Mutating a nanobody against a Rhodococcus DUF7352 protein

The target, a DUF7352 domain-containing protein from Rhodococcus: MTIRTRVHRTEIPITDETVQTLRGYRRAIAVAPSRRAPTECLEVWYECADIDEDMTVRFHVHGTGHPFTHDRINAPHVGTVFTHDSQLVWHVYAEYPVSEALQ

The starting nanobody, numbered sequentially: EVQLVESGGGVVQPGGSLRLSCVASRIIVSSRYMAWYRQTPGNQRDWLATISSDGSLAYADSVKGRFTVSRDNAKNTVYLQMNSLRPEDTALYYCRDIMKSYWGQGTLVTVSS

Co-folded model of the target and the binder:
């Protein structure tokens, strides 16, 4: 028996930290400016499994030159995004997910 | 508690100038992405300009060449210099700490004869 996997999309605000609950989340694979609200939000694509398990994911959005305030060993880089007509640059990280059932 | 307090709004004639100020408390503006937005009734807040911690500047096309964002680190204050004002610049102007999503209460600018 094989659990099906797919890519889903979510939207996060351009703020330094966002926590989301995403069903079956495995890992973030891409990020881009939001097509809906490109000065306010980013779109994040993630791989997920078709399972009935909610995963807590913390996203970090960093500006170039700002010191990190968290450990990146557990927050792999997702991508670097240009917004505001390429005038601003954001580096996006996603922490390894935590299962709601294991908390 | 973080506070952003905008001031400097008022009534000006078309072609006039105003300088808005945003005085911050409990954050250091030189270490933040500080931005100006404006809002007209019935509409969402529109981004206008950003000054980043390294001094890099970003502007919306609608205000490029007319508006200038700057800061005075000693006064912990961000400014918006608005020149060549037009009636469509009439709005409530907000200061924002983007990465924390802190907002001020806004200052009203009215451009009319």
């Amino acid at each position: 028996m094989t659990i099906r996997t797919r890519v889903h999309r979510t939207e996060i605000p351009i703020t330094d930290e966002t926590v989301q609950t995403l069903r079956g989340y495995r890992r973030a694979i891409a990020v881009a400016p939001s097509r809906r609200a490109p000065t306010e939000c980013l779109e994040v694509w993630y791989e997920c499994a078709d399972i009935d398990e909610d995963m807590t994911v913390r996203f970090h959005v960093h500006g170039t030159g700002h010191p990190f305030t968290h450990d990146r060993i557990n927050a792999p880089h997702v991508g670097t995004v240009f917004t505001h007509d390429s005038q601003l640059v954001w580096h996006v990280y996603a922490e390894y997910p935590v299962s709601e059932a294991l908390q | 508690e973080v506070q952003l307090v905008e001031s400097g709004g008022g009534v000006v004639q078309p072609g006039g100038s105003l300088r808005l100020s945003c005085v911050a408390s409990r954050i250091i503006v030189s270490s933040r992405y500080m931005a100006w937005y404006r809002q007209t009734p019935g509409n969402q807040r529109d981004w206008l300009a950003t000054i980043s911690s390294d001094g890099s500047l970003a502007y919306a096309d609608s205000v490029k060449g007319r508006f200038t964002v700057s800061r005075d680190n000693a006064k912990n204050t961000v400014y918006l210099q608005m020149n060549s004002l037009r009636p469509e610049d009439t709005a409530l102007y907000y200061c924002r700490d983007i990465m924390k999503s802190y907002w001020g209460q806004g200052t009203l600018v009215t451009v009319s004869s």

All structures and changes in binding described here are computed predictions, and none has been checked by experiment.

1. Q: What happens on changing the binder's tyrosine 33 to phenylalanine and isoleucine 98 to proline? Tyr33 (CDR1) rests against target Gly63, His66 and Trp90, while Ile98 (CDR3) grazes Ile14 and Thr15. A: The modelled interface deteriorates sharply, leaving no reliable pose. The lost hydroxyl or proline's constraint on the backbone could be responsible.

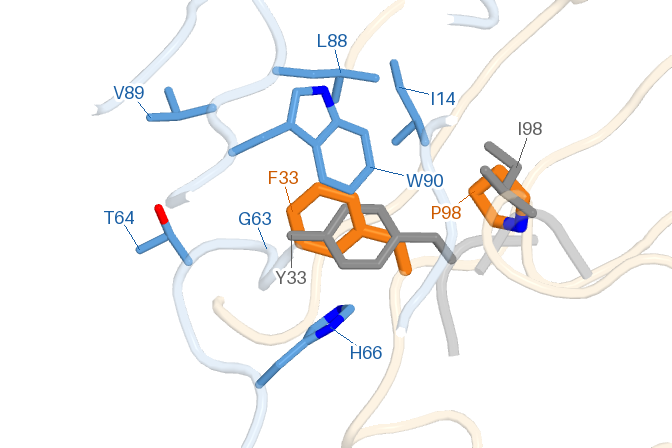
Tyrosine 33 to phenylalanine and isoleucine 98 to proline near target Ile14, His66 and Trp90, with old side chains gray, new ones orange and target residues blue. Here and below, any dashes link polar atoms that lie close in one sampled model; only those that persist from model to model count as bonds in the text.

2. Q: How about aspartate 54 to asparagine, serine 56 to arginine and methionine 99 to arginine? The first two, in CDR2, have no lasting contacts. Met99 (CDR3) lies against target Thr15, Asp16, Val61 and Trp90, with a backbone-to-backbone hydrogen bond to Asp16. A: This mutant is far inferior by the score and cannot be placed reliably. A charge in methionine's largely nonpolar niche is one suspect.

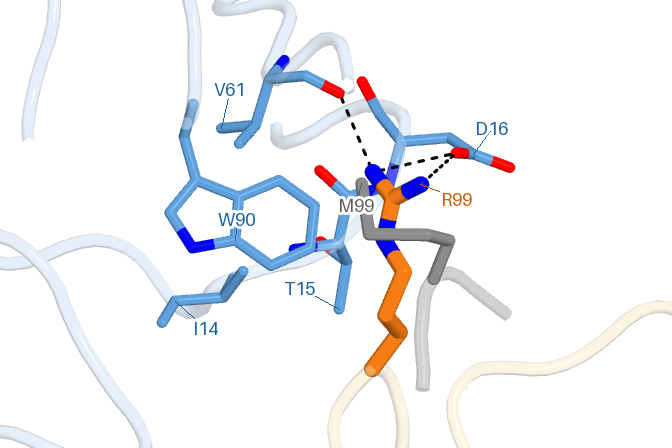
Methionine 99 to arginine beside target Asp16, Val61 and Trp90.

3. Q: What comes of serine 31 to threonine, serine 56 to glutamine and leucine 57 to histidine? Ser31 (CDR1) brushes target His66, Ser56 has no regular partner, and Leu57 (CDR2) skims target Gln87. A: The modelled interface improves, and this mutant becomes the incumbent. Its contacts are essentially unchanged and do not explain the gain.

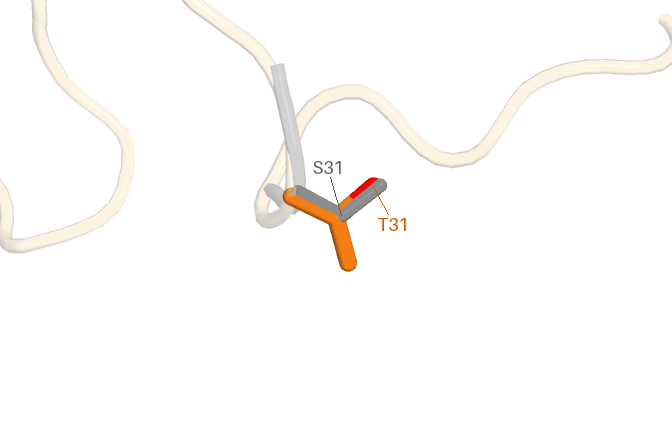
Serine 31 to threonine, with no target residue near enough to draw.

4. Q: What if histidine 57 goes to glutamine and arginine 96 to tyrosine? His57 only skims target Gln87, while Arg96 (CDR3) forms a salt bridge with target Glu40. A: The result is far inferior by the score, with no dependable pose. Tyrosine cannot supply the positive charge that complements Glu40, which seems the likelier cause.

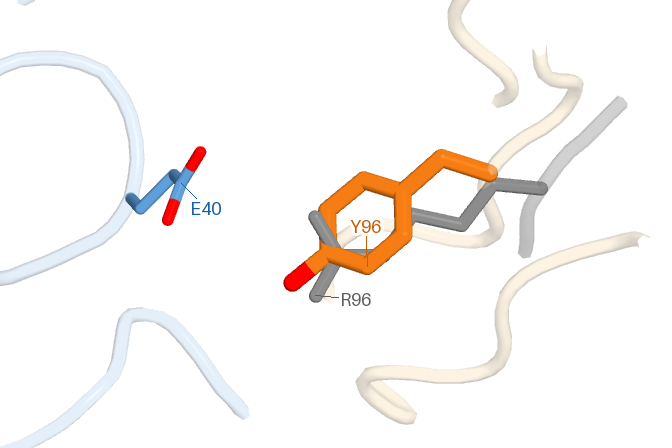
Arginine 96 to tyrosine beside target Glu40.

5. Q: How does the binder take arginine 32 to lysine and lysine 100 to asparagine? Arg32 (CDR1) grazes target His66, and Lys100 (CDR3) lies against target Asp16 in a salt bridge. A: The modelled interface deteriorates badly, and the placement becomes uncertain. Removing Asp16's charged partner may be why, though the mutations are not separated.

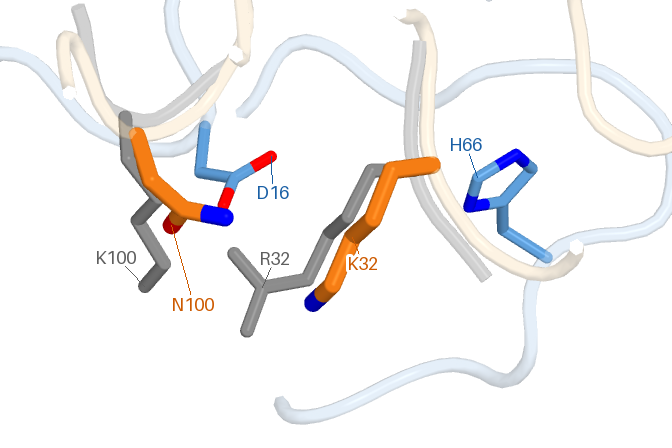
Lysine 100 to asparagine and arginine 32 to lysine, with target Asp16 and His66.

6. Q: What does isoleucine 98 to valine do alone? Ile98 makes only glancing contact with target Ile14 and Thr15. A: The mutant is superior by the score and takes over as incumbent. Valine keeps the same light contacts, so they offer no explanation. Perhaps a smaller side chain that retains the branched shape sits more easily in CDR3.

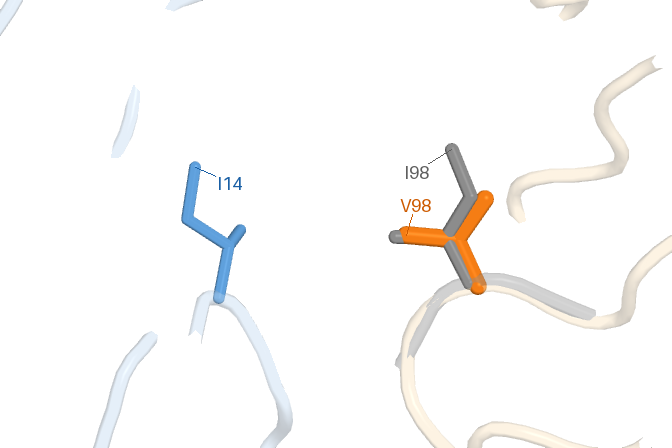
Isoleucine 98 to valine near target Ile14.

7. Q: What follows from threonine 50 to alanine, tyrosine 59 to histidine and valine 98 to alanine? In CDR2, Thr50 meets target Leu88 and Tyr59 makes a backbone hydrogen bond to Gln87. Val98 brushes target Ile14 and Thr15. A: The modelled interface deteriorates greatly. Both CDR2 contacts survive, but Ala98 loses touch with the target. Binder Thr31 gains contact with target Pro67, Arg32 forms a salt bridge with Asp16, and Tyr33 trades packing against His66 for a backbone hydrogen bond. The binder's framework Tyr37 loses both its hydrogen bond and packing with target Glu40, suggesting a costly shift in pose.

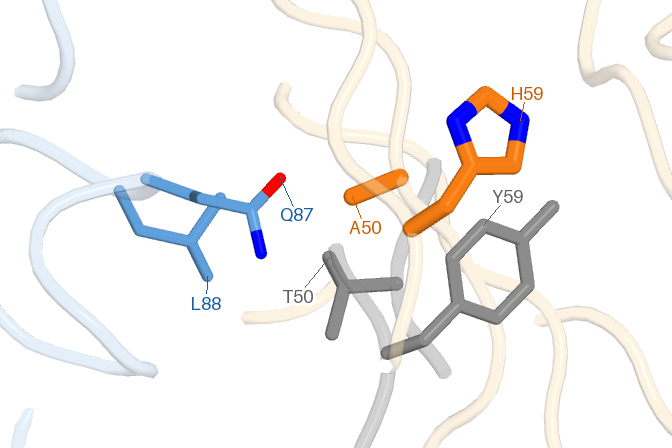
Tyrosine 59 to histidine and threonine 50 to alanine, with target Gln87 and Leu88.

8. Q: How do aspartate 54 to threonine and alanine 58 to proline fare? Asp54 now grazes target Thr64, and Ala58 (CDR2) sits against target Gln87 and Leu88. A: The pair is superior by the score and is carried forward. Thr54 still grazes Thr64, while Pro58 adds target His84 to its partners. Binder Met99 gains target Ile14, although Tyr59 loses its bond to Gln87. Proline's ring may fill the space better, but either mutation could contribute.

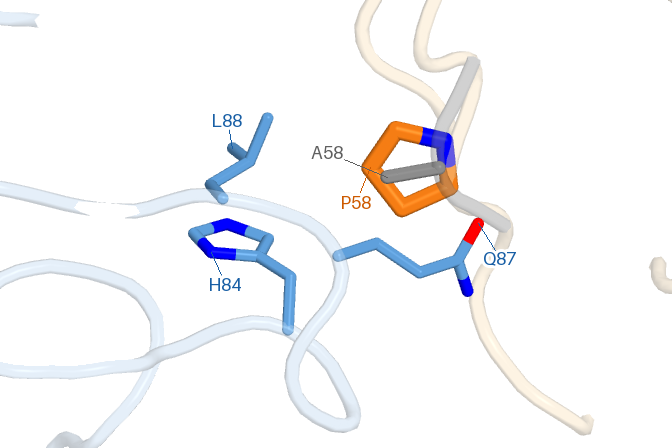
Alanine 58 to proline beside target His84, Gln87 and Leu88.

9. Q: What about proline 58 to alanine with methionine 99 to arginine? Pro58 contacts target His84, Gln87 and Leu88, and Met99 nestles among Ile14, Thr15, Asp16, Val61 and Trp90. A: By the score this is far inferior, and no trustworthy pose emerges. Earlier incumbents docked with Ala58, so suspicion falls mainly on arginine among nonpolar neighbours.

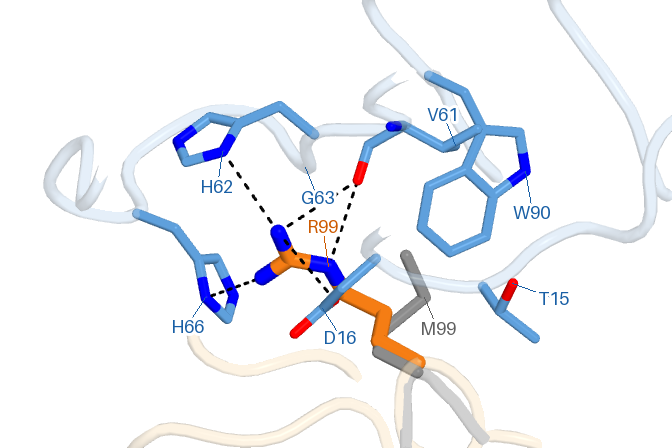
Methionine 99 to arginine near target Asp16, Val61 and Trp90.

10. Q: What is the effect of tyrosine 33 to leucine alone? In the incumbent, Tyr33 lies against target Gly63, His66, Leu88 and Trp90. A: The modelled interface deteriorates severely, and this mutation is enough to make the pose unreliable. Leucine has neither the flat ring nor the hydroxyl, and probably cannot span the same patch.

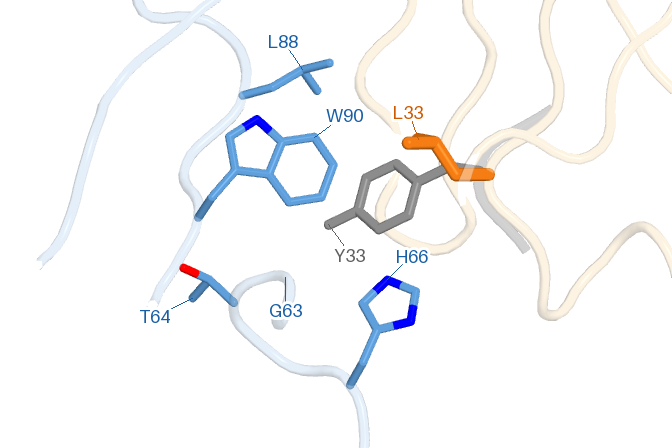
Tyrosine 33 to leucine among target Gly63, His66, Leu88 and Trp90.

11. Q: What happens with serine 53 to glycine and arginine 96 to threonine? Ser53 (CDR2) hydrogen-bonds to target His66, and Arg96 pairs with target Glu40. A: The mutant is much inferior by the score, with no settled placement. Glycine has no hydroxyl to offer and threonine no charge, so either loss could account for it.

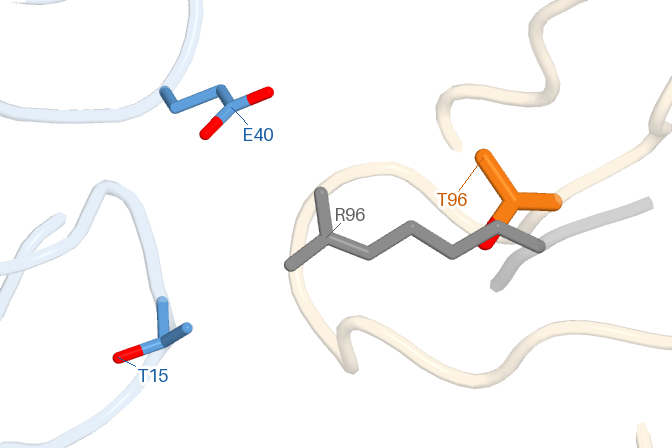
Arginine 96 to threonine, with target Thr15 and Glu40.

12. Q: How do tyrosine 33 to isoleucine, glutamine 56 to arginine and lysine 100 to glycine combine? Tyr33 covers the target's His66 and Trp90 patch, Gln56 now leans on Gln87, and Lys100 pairs with Asp16. A: A large deterioration of the modelled interface leaves the pose undetermined. Losing both the aromatic ring and a salt bridge plausibly contributes.

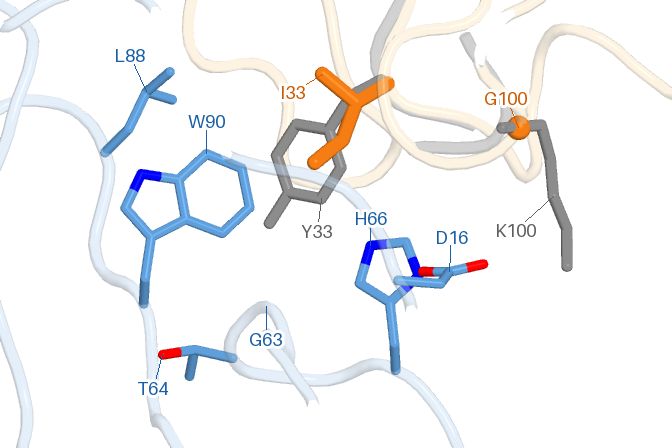
Tyrosine 33 to isoleucine and lysine 100 to glycine, laid onto the incumbent's pose, with target Asp16, His66 and Trp90.

13. Q: And tyrosine 33 to phenylalanine with methionine 99 to arginine? Both original residues touch target Trp90, with Tyr33 also reaching His66 and Met99 reaching Val61. A: This mutant ranks far inferior by the score and has no credible pose. Both mutations have fared badly in other combinations, but neither has been tested alone, so the blame cannot be divided.

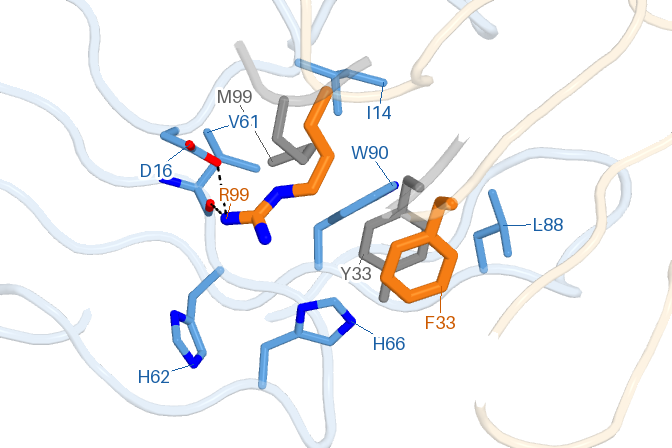
Methionine 99 to arginine and tyrosine 33 to phenylalanine around target Val61, His66 and Trp90.

14. Q: What results from threonine 31 to valine, tyrosine 33 to isoleucine and serine 101 to histidine? Thr31 brushes target His66, Tyr33 spans Gly63, His66, Leu88 and Trp90, and Ser101 (CDR3) grazes Thr15. A: The modelled interface deteriorates steeply, and the docking is uncertain. Given the leucine result, losing Tyr33 is the leading suspect.

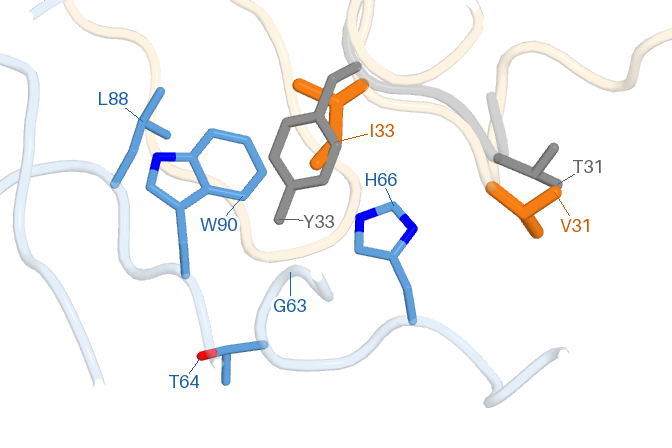
Tyrosine 33 to isoleucine and threonine 31 to valine, with target His66, Leu88 and Trp90.

15. Q: What does threonine 50 to isoleucine change? Thr50 rests against target Leu88. A: The score is about level, and the incumbent stays. Ile50 keeps Leu88 and also reaches target His84, so there appears to be room for a larger nonpolar group, but little reward for it.

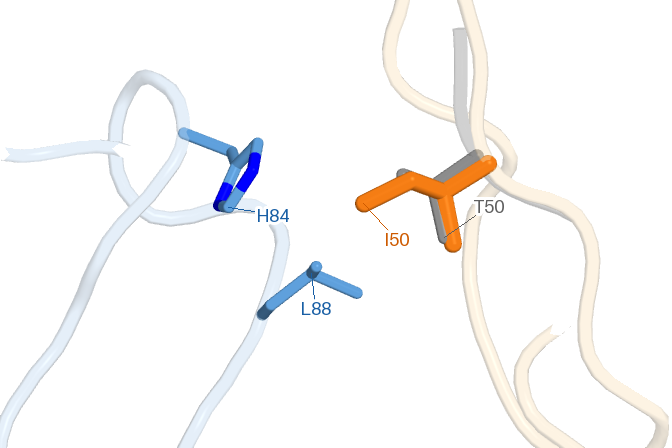
Threonine 50 to isoleucine beside target His84 and Leu88.

16. Q: How does proline 58 to asparagine turn out? Pro58 fits against target His84, Gln87 and Leu88. A: The mutant is far inferior by the score, lacking a reliable pose. Since both alanine and proline can dock here, the spot probably prefers a compact nonpolar side chain to a polar amide.

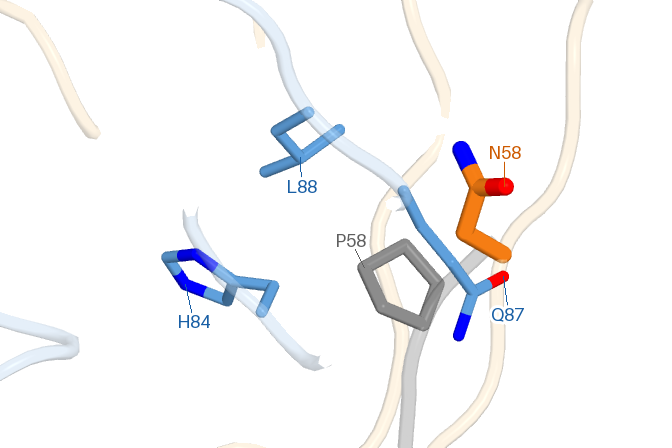
Proline 58 to asparagine beside target His84, Gln87 and Leu88.

17. Q: What about glutamine 56 to leucine? Gln56 leans against target Gln87. A: The modelled interface is essentially unchanged, and the incumbent remains. Leucine makes the same contact, suggesting that it does not depend on glutamine's amide.

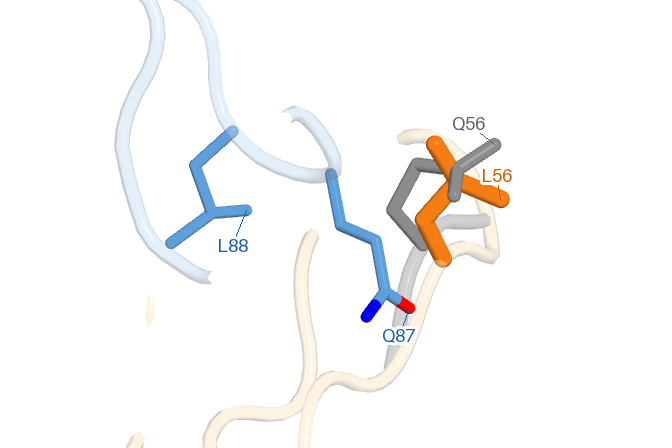
Glutamine 56 to leucine near target Gln87 and Leu88.

The best design is mutant 8, which carries Thr31, Thr54, Gln56, His57, Pro58 and Val98. It is far superior to the start by the score, and its interface is predicted with confidence.

Its sequence: EVQLVESGGGVVQPGGSLRLSCVASRIIVSTRYMAWYRQTPGNQRDWLATISSTGQHPYADSVKGRFTVSRDNAKNTVYLQMNSLRPEDTALYYCRDVMKSYWGQGTLVTVSS

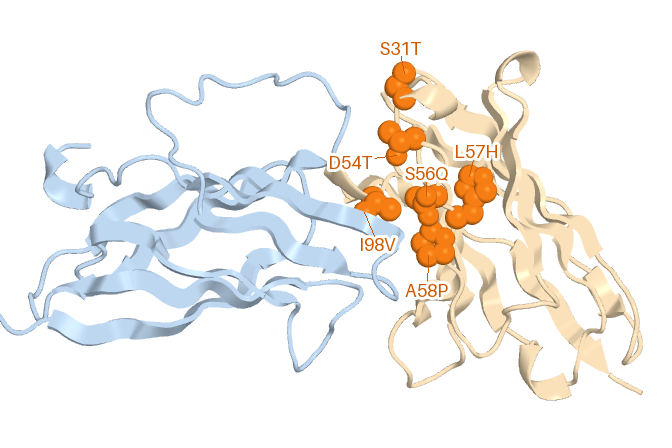
The final complex, with the target pale blue, the binder pale orange and side chains that differ from the start as orange spheres.

The predictions favor a binder with tyrosine at 33 against the target's His66 and Trp90 patch, methionine at 99 among Ile14, Val61 and Trp90, and compact, nonpolar proline at 58 beside His84, Gln87 and Leu88. They favor positive charges at binder positions 96 and 100, facing target Glu40 and Asp16. The preferred design also keeps hydrogen bonds from its Tyr37 to Glu40 and Ser53 to His66, and rests its framework Trp47 against target Thr39 and His84.

Valine is preferred over isoleucine at binder position 98, while 50 and 56 tolerate larger or more nonpolar replacements such as isoleucine and leucine, respectively. The clearest things to avoid are leucine at 33 and asparagine at 58. Other replacements of Tyr33, arginine at 99 and loss of either salt bridge also look unfavorable, though that evidence comes only from combined mutations.